The starting design was a nanobody of 113 residues, and the model could not seat it with confidence anywhere on its target, the bacterial small ribosomal subunit protein bS6. All structures and changes in binding described here came from computation, not measurement.

Target sequence: MKKYELMTIAKITLGEDGARALSNSIKDLISSTKGKVLNSDFWGKRKFAYEINHNQEGFYEVIDFEIEADAVATLKNQLNLQDGLVRYLISATK

Starting nanobody: DVQLVESGGGLVQPGGSLRLSCAASESISGFISMAWYRQGPGEQRELVAVILAEGLIDYADSVKGRFTISRDNAKNMVYLLMSNLRPEDTAVYYCNRKRGGPWGQGTQVTVSS

Computed backbone of the complex, before any changes:
């Protein structure tokens, strides 16, 4: 298994409870692709500056997890299907 | 776990500047988030600034416009440039990639005339 970080941005319209429910679904997706969640930092509602003229408001979370490298594509496909997930980023950590 | 060592703190006058450094024991290029926190006497630790791998940045309202977070992945360093310092900025400053720890010793910043 390789270690990764996943950042997720949930729609602001979900509210905190909805964002936490989505978070749990995402952790279940990691487990269902035979990954293991190592840590989860739920940042709550944030408005990060993306560029000078753009901001991304939403519920932010960073999840540390392990998964087989060849399963990452499957996880990405499942993440792309999640309603309420505005954006995500997966980065390999070493 | 990665080792993070804070440095660059000191005594400064109000209106002064300091640059804090956070040295990592391993590559930070794969870390999505790096952040600075601070804890004043008798207070809870609070987020000061966070920088994400894509260059997304957020600051606590109390430091916006005065503090600048940056990261140098090639040097495994995270920086906090503090300008126009105020007495209320007095605290021990910590860097971390995780909100729950583990925490290093931090670096003391004291703003006093």
């Amino acid at each position: 298994m390789k270690k990764y970080e996943l950042m997720t941005i949930a729609k602001i319209t979900l509210g905190e409870d909805g964002a936490r429910a989505l978070s749990n679904s995402i952790k279940d997706l990691i487990s269902s692709t035979k990954g293991k969640v190592l840590n989860s930092d739920f940042w709550g509602k944030r408005k990060f500056a993306y560029e000078i003229n753009h901001n991304q408001e939403g519920f932010y979370e960073v999840i540390d997890f392990e998964i087989e490298a060849d399963a990452v594509a499957t996880l990405k496909n499942q993440l792309n299907l999640q309603d309420g997930l505005v954006r995500y980023l997966i980065s390999a950590t070493k | 776990d990665v080792q993070l060592v804070e440095s660059g703190g000191g005594l400064v006058q109000p209106g002064g500047s300091l640059r804090l450094s956070c040295a990592a024991s391993e590559s930070i290029s794969g870390f999505i988030s790096m952040a600075w926190y601070r804890q004043g006497p008798g207070e809870q630790r609070e987020l000061v600034a966070v920088i994400l791998a894509e260059g997304l940045i957020d600051y606590a309202d109390s430091v916006k416009g005065r503090f600048t977070i940056s990261r140098d992945n090639a040097k495994n360093m995270v920086y906090l440039l503090m300008s126009n310092l105020r007495p209320e900025d007095t605290a021990v400053y910590y860097c971390n990639r995780k909100r729950g720890g583990p925490w290093g010793q931090g670096t003391q910043v004291t703003v006093s005339s």

Residues are numbered sequentially along each chain, not by an antibody scheme. Each variant was built on, and compared with, the best design up to that point, called the parent.

## Variant 1: L56W+R99W

Owing to L56W+R99W, the predicted complex weakened. The swaps put bulky tryptophans in place of a CDR2 leucine and a CDR3 arginine. Neither parent nor variant had a reliable pose, so the loss could not be traced to a contact or to either swap.

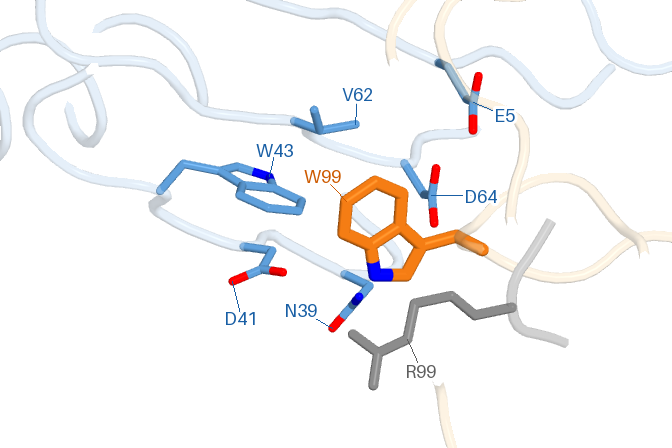
R99W near target Asp41, Trp43 and Asp64, with the old binder laid onto the new pose, the old side chain gray, the new one orange and target residues blue. Here and below, any dashes link polar atoms that lie close in one sampled model; the text counts only contacts that most of the models share.

## Variant 2: S33P

The sequence containing S33P was predicted to bind more loosely. Proline removes a hydroxyl and a backbone NH and restricts the chain's shape. Any of these might have mattered in CDR1, but the pose remained too uncertain to tell.

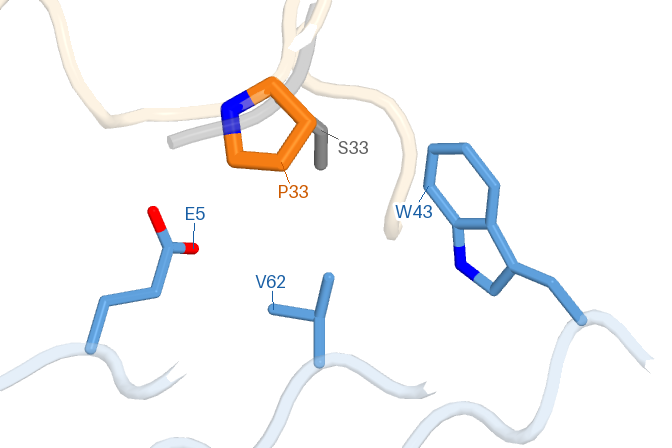
S33P with target Glu5, Trp43 and Val62.

## Variant 3: L56I

With L56I, computed binding deteriorated relative to the parent. This CDR2 swap kept the side chain's size and oily character while moving its branch nearer the backbone. There were still no trustworthy contacts to explain the result.

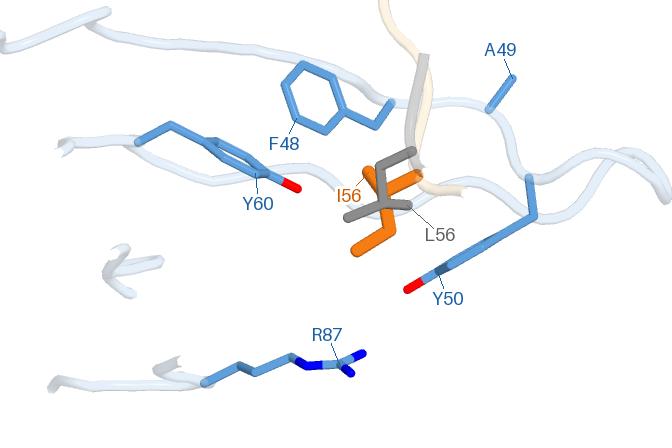
L56I with target Phe48, Ala49, Tyr50 and Tyr60.

## Variant 4: L52E+E54P

Next came L52E+E54P, which lowered the predicted affinity. Within CDR2, a hydrophobic residue became acidic and an acidic one became a rigid proline. The binder again lacked a settled position, leaving the cause open.

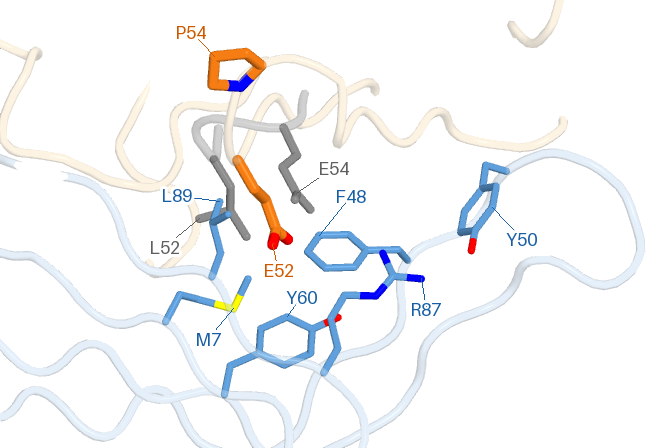
L52E+E54P with target Met7, Phe48, Tyr60 and Arg87.

## Variant 5: I32L

The I32L swap weakened the modelled complex. Leucine and isoleucine are isomers, so this CDR1 position may have been sensitive to shape, although no dependable pose was available to confirm it.

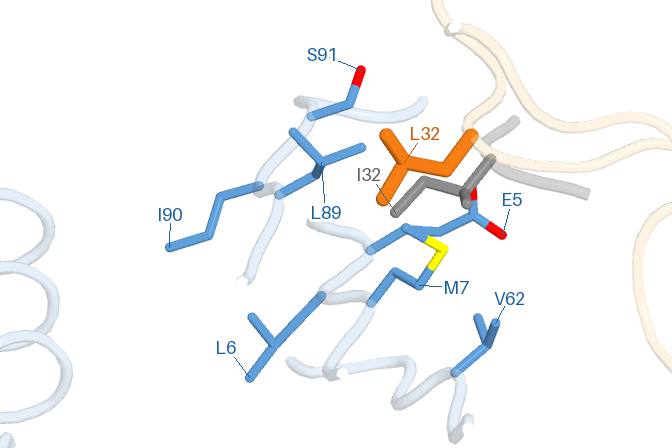
I32L with target Glu5, Leu6, Met7 and Ser91.

## Variant 6: I32S+D58F

The nanobody carrying I32S+D58F was expected to hold the target more loosely. It gave up a hydrophobic side chain in CDR1 and gained an aromatic one in CDR2. With its placement unresolved, the two effects could not be separated, and the starting design remained the parent.

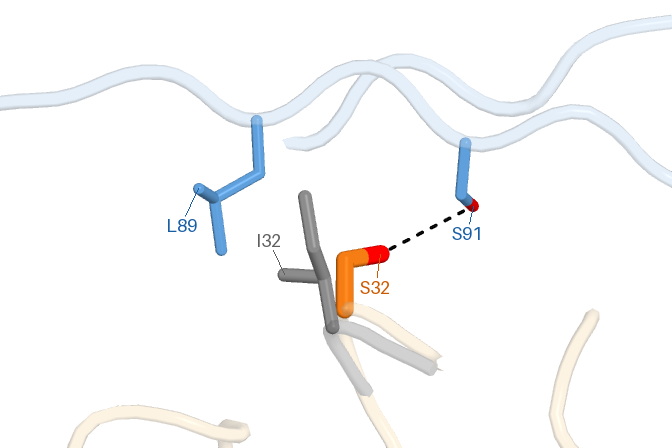
I32S near target Leu89 and Ser91, with the old binder laid onto the new pose.

## Variant 7: G55V

For G55V, predicted binding improved, and the variant became the parent. A confident pose now emerged, yet the new Val55 in CDR2 only grazed target Ala49 and Tyr50. Such light contact hardly explained the gain. Glycine allows unusual backbone freedom, so replacing it may have steadied the loop in a shape that suited the target.

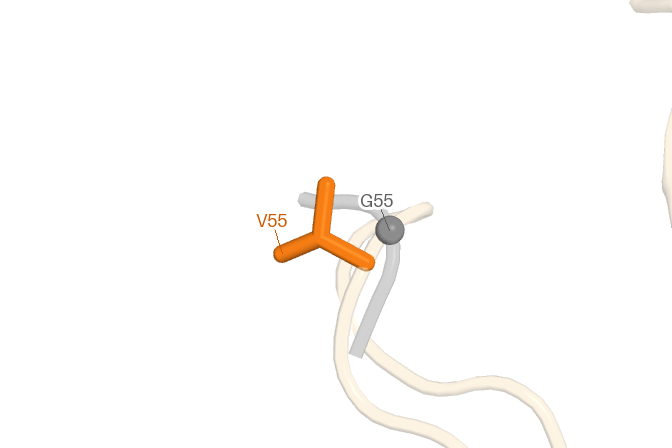
G55V, with no target residue close enough to be drawn.

## Variant 8: S33T

The S33T swap raised the computed affinity and was carried forward. Ser33 in CDR1 had merely brushed target Glu5, Trp43 and Val62, whereas Thr33 packed against Trp43. Threonine's extra methyl group probably gave the indole ring a better nonpolar partner. The gain came even though the binder's Arg97 lost a salt bridge to target Asp64.

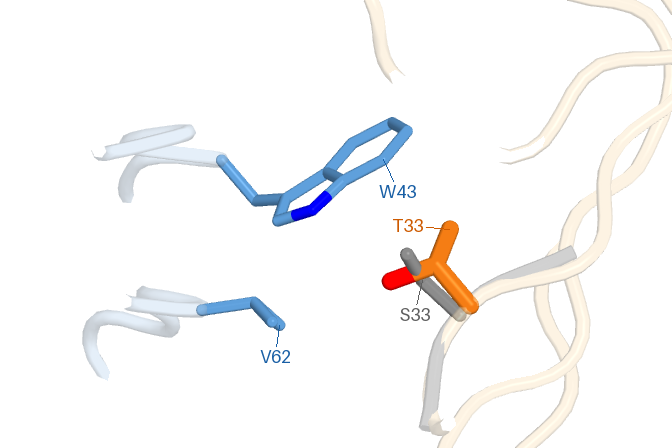
S33T with target Trp43 and Val62.

## Variant 9: I32E+D58R

Owing to I32E+D58R, the predicted complex weakened sharply, and the pose became unreliable again. In the parent, Ile32 had hydrogen-bonded through its backbone to target Glu5 and packed against Glu5, Leu6, Met7, Val62 and Ser91. Binder Asp58 had formed a salt bridge with target Arg46 and rested on Phe48.

Both swaps plausibly introduced repulsion, bringing a glutamate toward target Glu5 and an arginine toward target Arg46. Either could have been responsible.

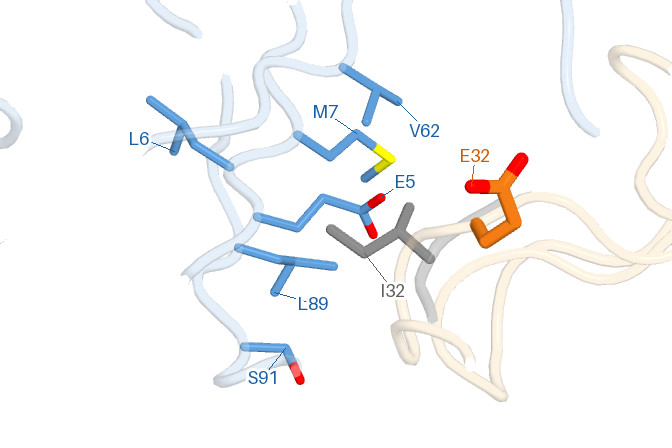
I32E with target Glu5, Leu6, Met7, Val62 and Ser91.

## Variant 10: E26M+I32T

The sequence containing E26M+I32T was predicted to bind far more loosely. In CDR1, Glu26 had formed a salt bridge with target Lys94, while Met26 only skimmed Thr93. Thr32 kept the backbone hydrogen bond to target Glu5 and added another, but its packing shrank to Glu5 and Met7.

In CDR2, Val50 lost its packing on target Phe48, and Leu52 came away from Met7 and Phe48. The binder's Arg97 regained its bridge to target Asp64, but the new polar contacts apparently could not repay the lost packing and the lost Lys94 pairing.

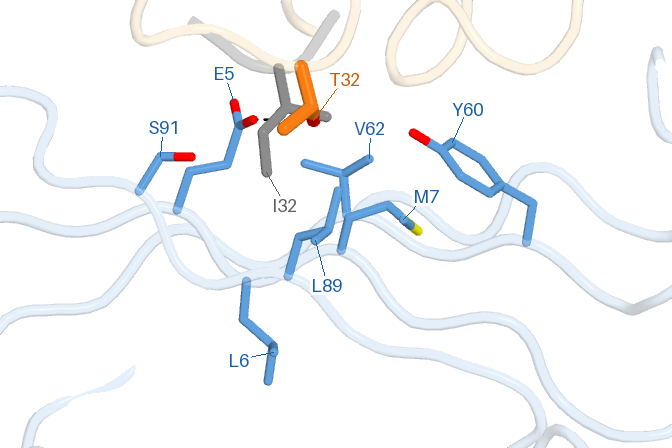
I32T with target Glu5, Leu6, Met7 and Ser91.

## Variant 11: I32V+T33G

With I32V+T33G, computed binding deteriorated greatly, and the model no longer placed the binder confidently. Valine shortened the side chain that had lain against target Glu5, Leu6 and Met7, and glycine removed the one resting on Trp43. Trimming both neighbors probably left CDR1 too little surface to grip with, though their separate costs were unknown.

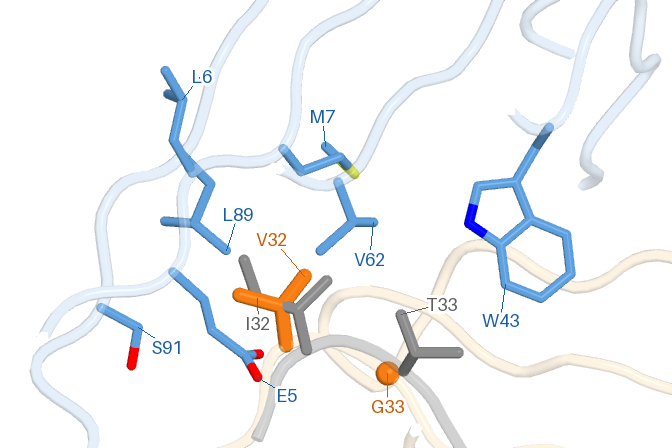
I32V+T33G with target Glu5, Met7, Trp43 and Val62.

## Variant 12: T33S+I57T

The pair T33S+I57T lowered the predicted affinity. Back as serine, binder residue 33 stopped packing on target Trp43 and made only glancing contact with Glu5 and Val62. In CDR2, Thr57 preserved the backbone-to-backbone hydrogen bond that Ile57 had made with target Ala49. Binder Arg97 again paired with target Asp64. Since T33S undid an earlier gain, it was the likelier cause.

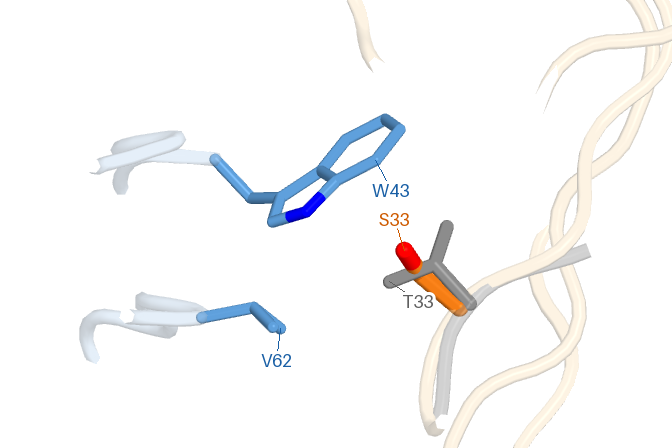
T33S with target Trp43 and Val62.

## Variant 13: L52M+I57T

The L52M+I57T swaps strengthened the modelled complex, and both passed into the new parent. Leu52 had packed on target Met7, Phe48 and Tyr60. Met52 kept Met7 and Phe48 but exchanged Tyr60 for Trp43 and Val62, while the binder's Ile32 shifted from target Val62 to Leu89.

Methionine's longer, flexible chain may have fitted this hydrophobic patch better. Thr57 simply retained the backbone bond to target Ala49, which needs no particular side chain. Neither swap was tested alone, however, so the credit belonged to the pair.

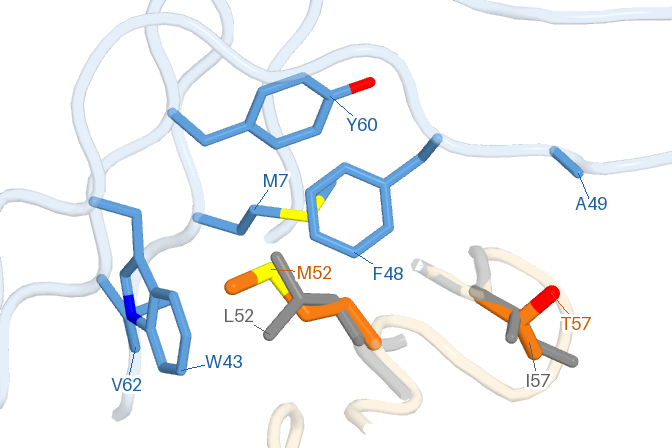
L52M+I57T with target Met7, Trp43, Phe48, Ala49 and Val62.

## Variant 14: G30A

The nanobody carrying G30A was expected to bind less tightly. Ala30 in CDR1 kept the glycine's backbone hydrogen bond to target Ser91 and added packing on Thr93, and binder Arg97 recovered its bridge to target Asp64. These contacts did not account for the loss. The loop may have needed a backbone conformation that glycine adopts more easily.

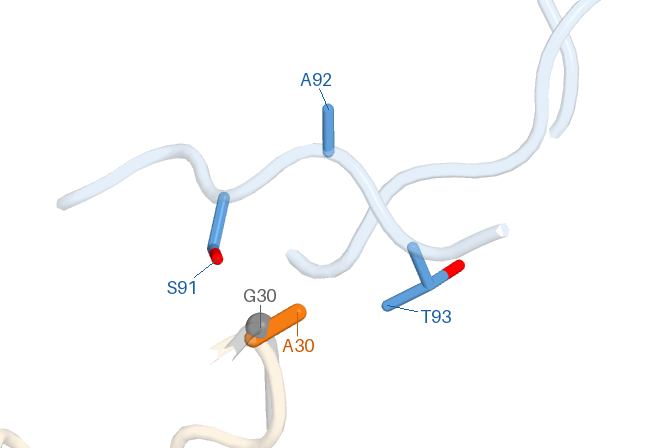
G30A with target Ser91, Ala92 and Thr93.

## Variant 15: A53K

For A53K, predicted binding fell below the parent's. The small Ala53 in CDR2 had packed on target Met7, whereas Lys53 lay against Leu89 instead. Binder Met52 picked up target Tyr60, and binder Glu26 lost its salt bridge to Lys94. A long, charged side chain was probably a poor match for this nonpolar spot, where it formed no salt bridge.

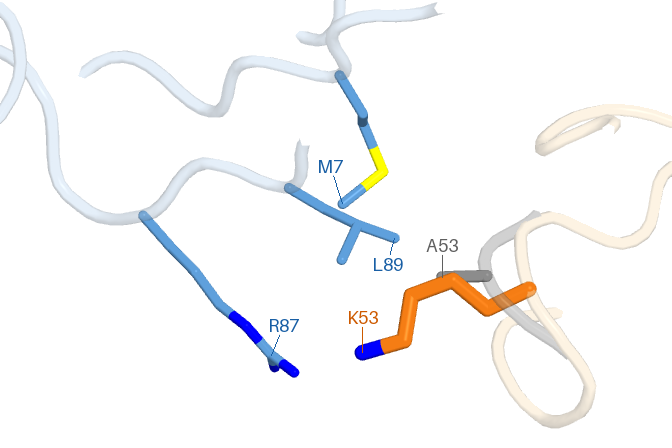
A53K with target Met7, Arg87 and Leu89.

## Variant 16: V55D

The V55D swap neither raised nor lowered the computed affinity appreciably, and the parent kept its valine. Like Val55, Asp55 only lightly touched target Ala49 and Tyr50. That such different side chains fared alike suggested that the earlier gain here came from leaving glycine behind. The bridge from binder Glu26 to target Lys94 also disappeared, at little apparent cost.

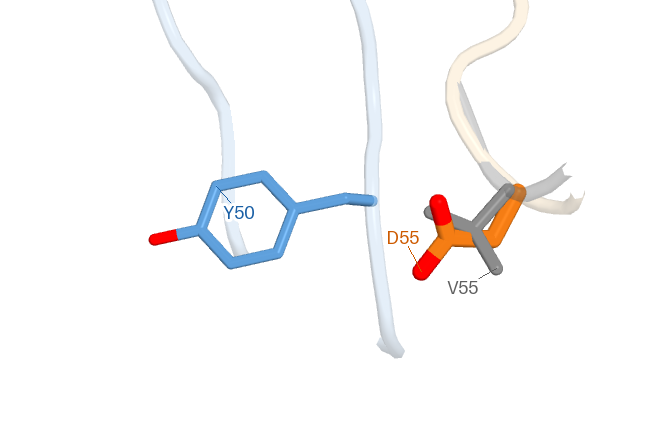
V55D with target Tyr50.

## Variant 17: F31W+D58F

Owing to F31W+D58F, the predicted complex strengthened, and both swaps were kept. In CDR1, Phe31 had packed on target Thr93, while Trp31 made only slight contact with Glu5 and Thr93. In CDR2, Phe58 gave up the aspartate's salt bridge to target Arg46 and packed against both Arg46 and Phe48.

An aromatic ring can lie along an arginine and nestle against another ring, which may have outweighed the lost charge pair. Still, neither swap was isolated, and D58F had also appeared in a weaker variant, alongside I32S.

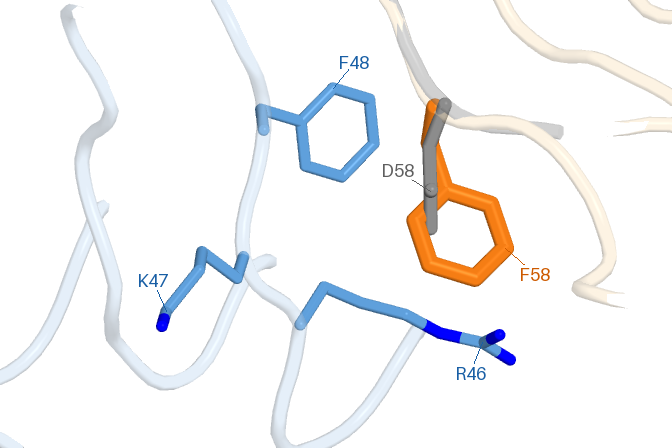
D58F with target Arg46, Lys47 and Phe48.

## The final design

Variant 17 was the best overall, combining F31W+S33T+L52M+G55V+I57T+D58F. It had a confident modelled interface and was predicted to bind far better than the start.

Final nanobody: DVQLVESGGGLVQPGGSLRLSCAASESISGWITMAWYRQGPGEQRELVAVIMAEVLTFYADSVKGRFTISRDNAKNMVYLLMSNLRPEDTAVYYCNRKRGGPWGQGTQVTVSS

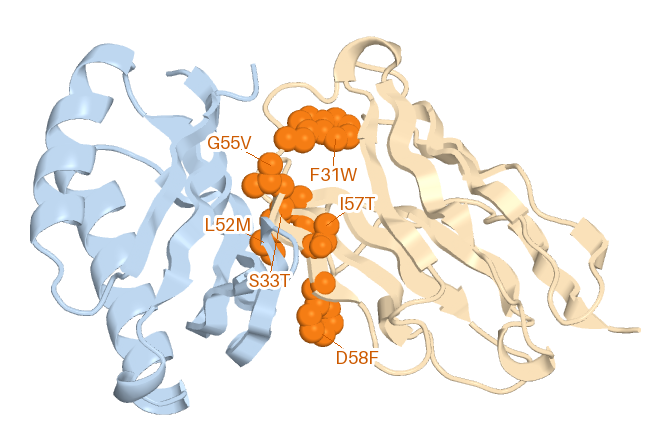
The whole final complex, with the target pale blue, the binder pale orange and side chains that differ from the start as orange spheres.

## What the target wants from a binder

The predictions favored hydrophobic coverage of the target's strands around Met7, Trp43 and Phe48. On the binder, this meant isoleucine at 32, threonine at 33 against Trp43, methionine at 52, a small alanine at 53, leucine at 56 and phenylalanine at 58 against Arg46 and Phe48. Binder Val50 and framework Leu47 added packing on Trp43. Position 55 did as well with aspartate as with valine, and valine outperformed glycine.

Polar contacts accompanied this core. The backbones of binder Gly30, Ile32, Thr57 and Arg99 hydrogen-bonded to target Ser91, Glu5, Ala49 and Asp41, respectively. Binder Arg99 also packed on Asp41 and Trp43 and bonded to the backbone of Phe42, despite lying near the like-charged Arg46. The positive Arg97 and Lys98 of CDR3 paired with target Glu5, with Lys98 also reaching Asp64, while binder Glu26 met target Lys94.

The predictions argued against enlarging binder Gly30, placing lysine at 53, and using serine or proline at 33. Every variant that replaced Ile32 or Leu56 also fared worse, though most carried a second swap. Overall, the modelled outcomes favored keeping close nonpolar packing over giving it up for an extra hydrogen bond or salt bridge.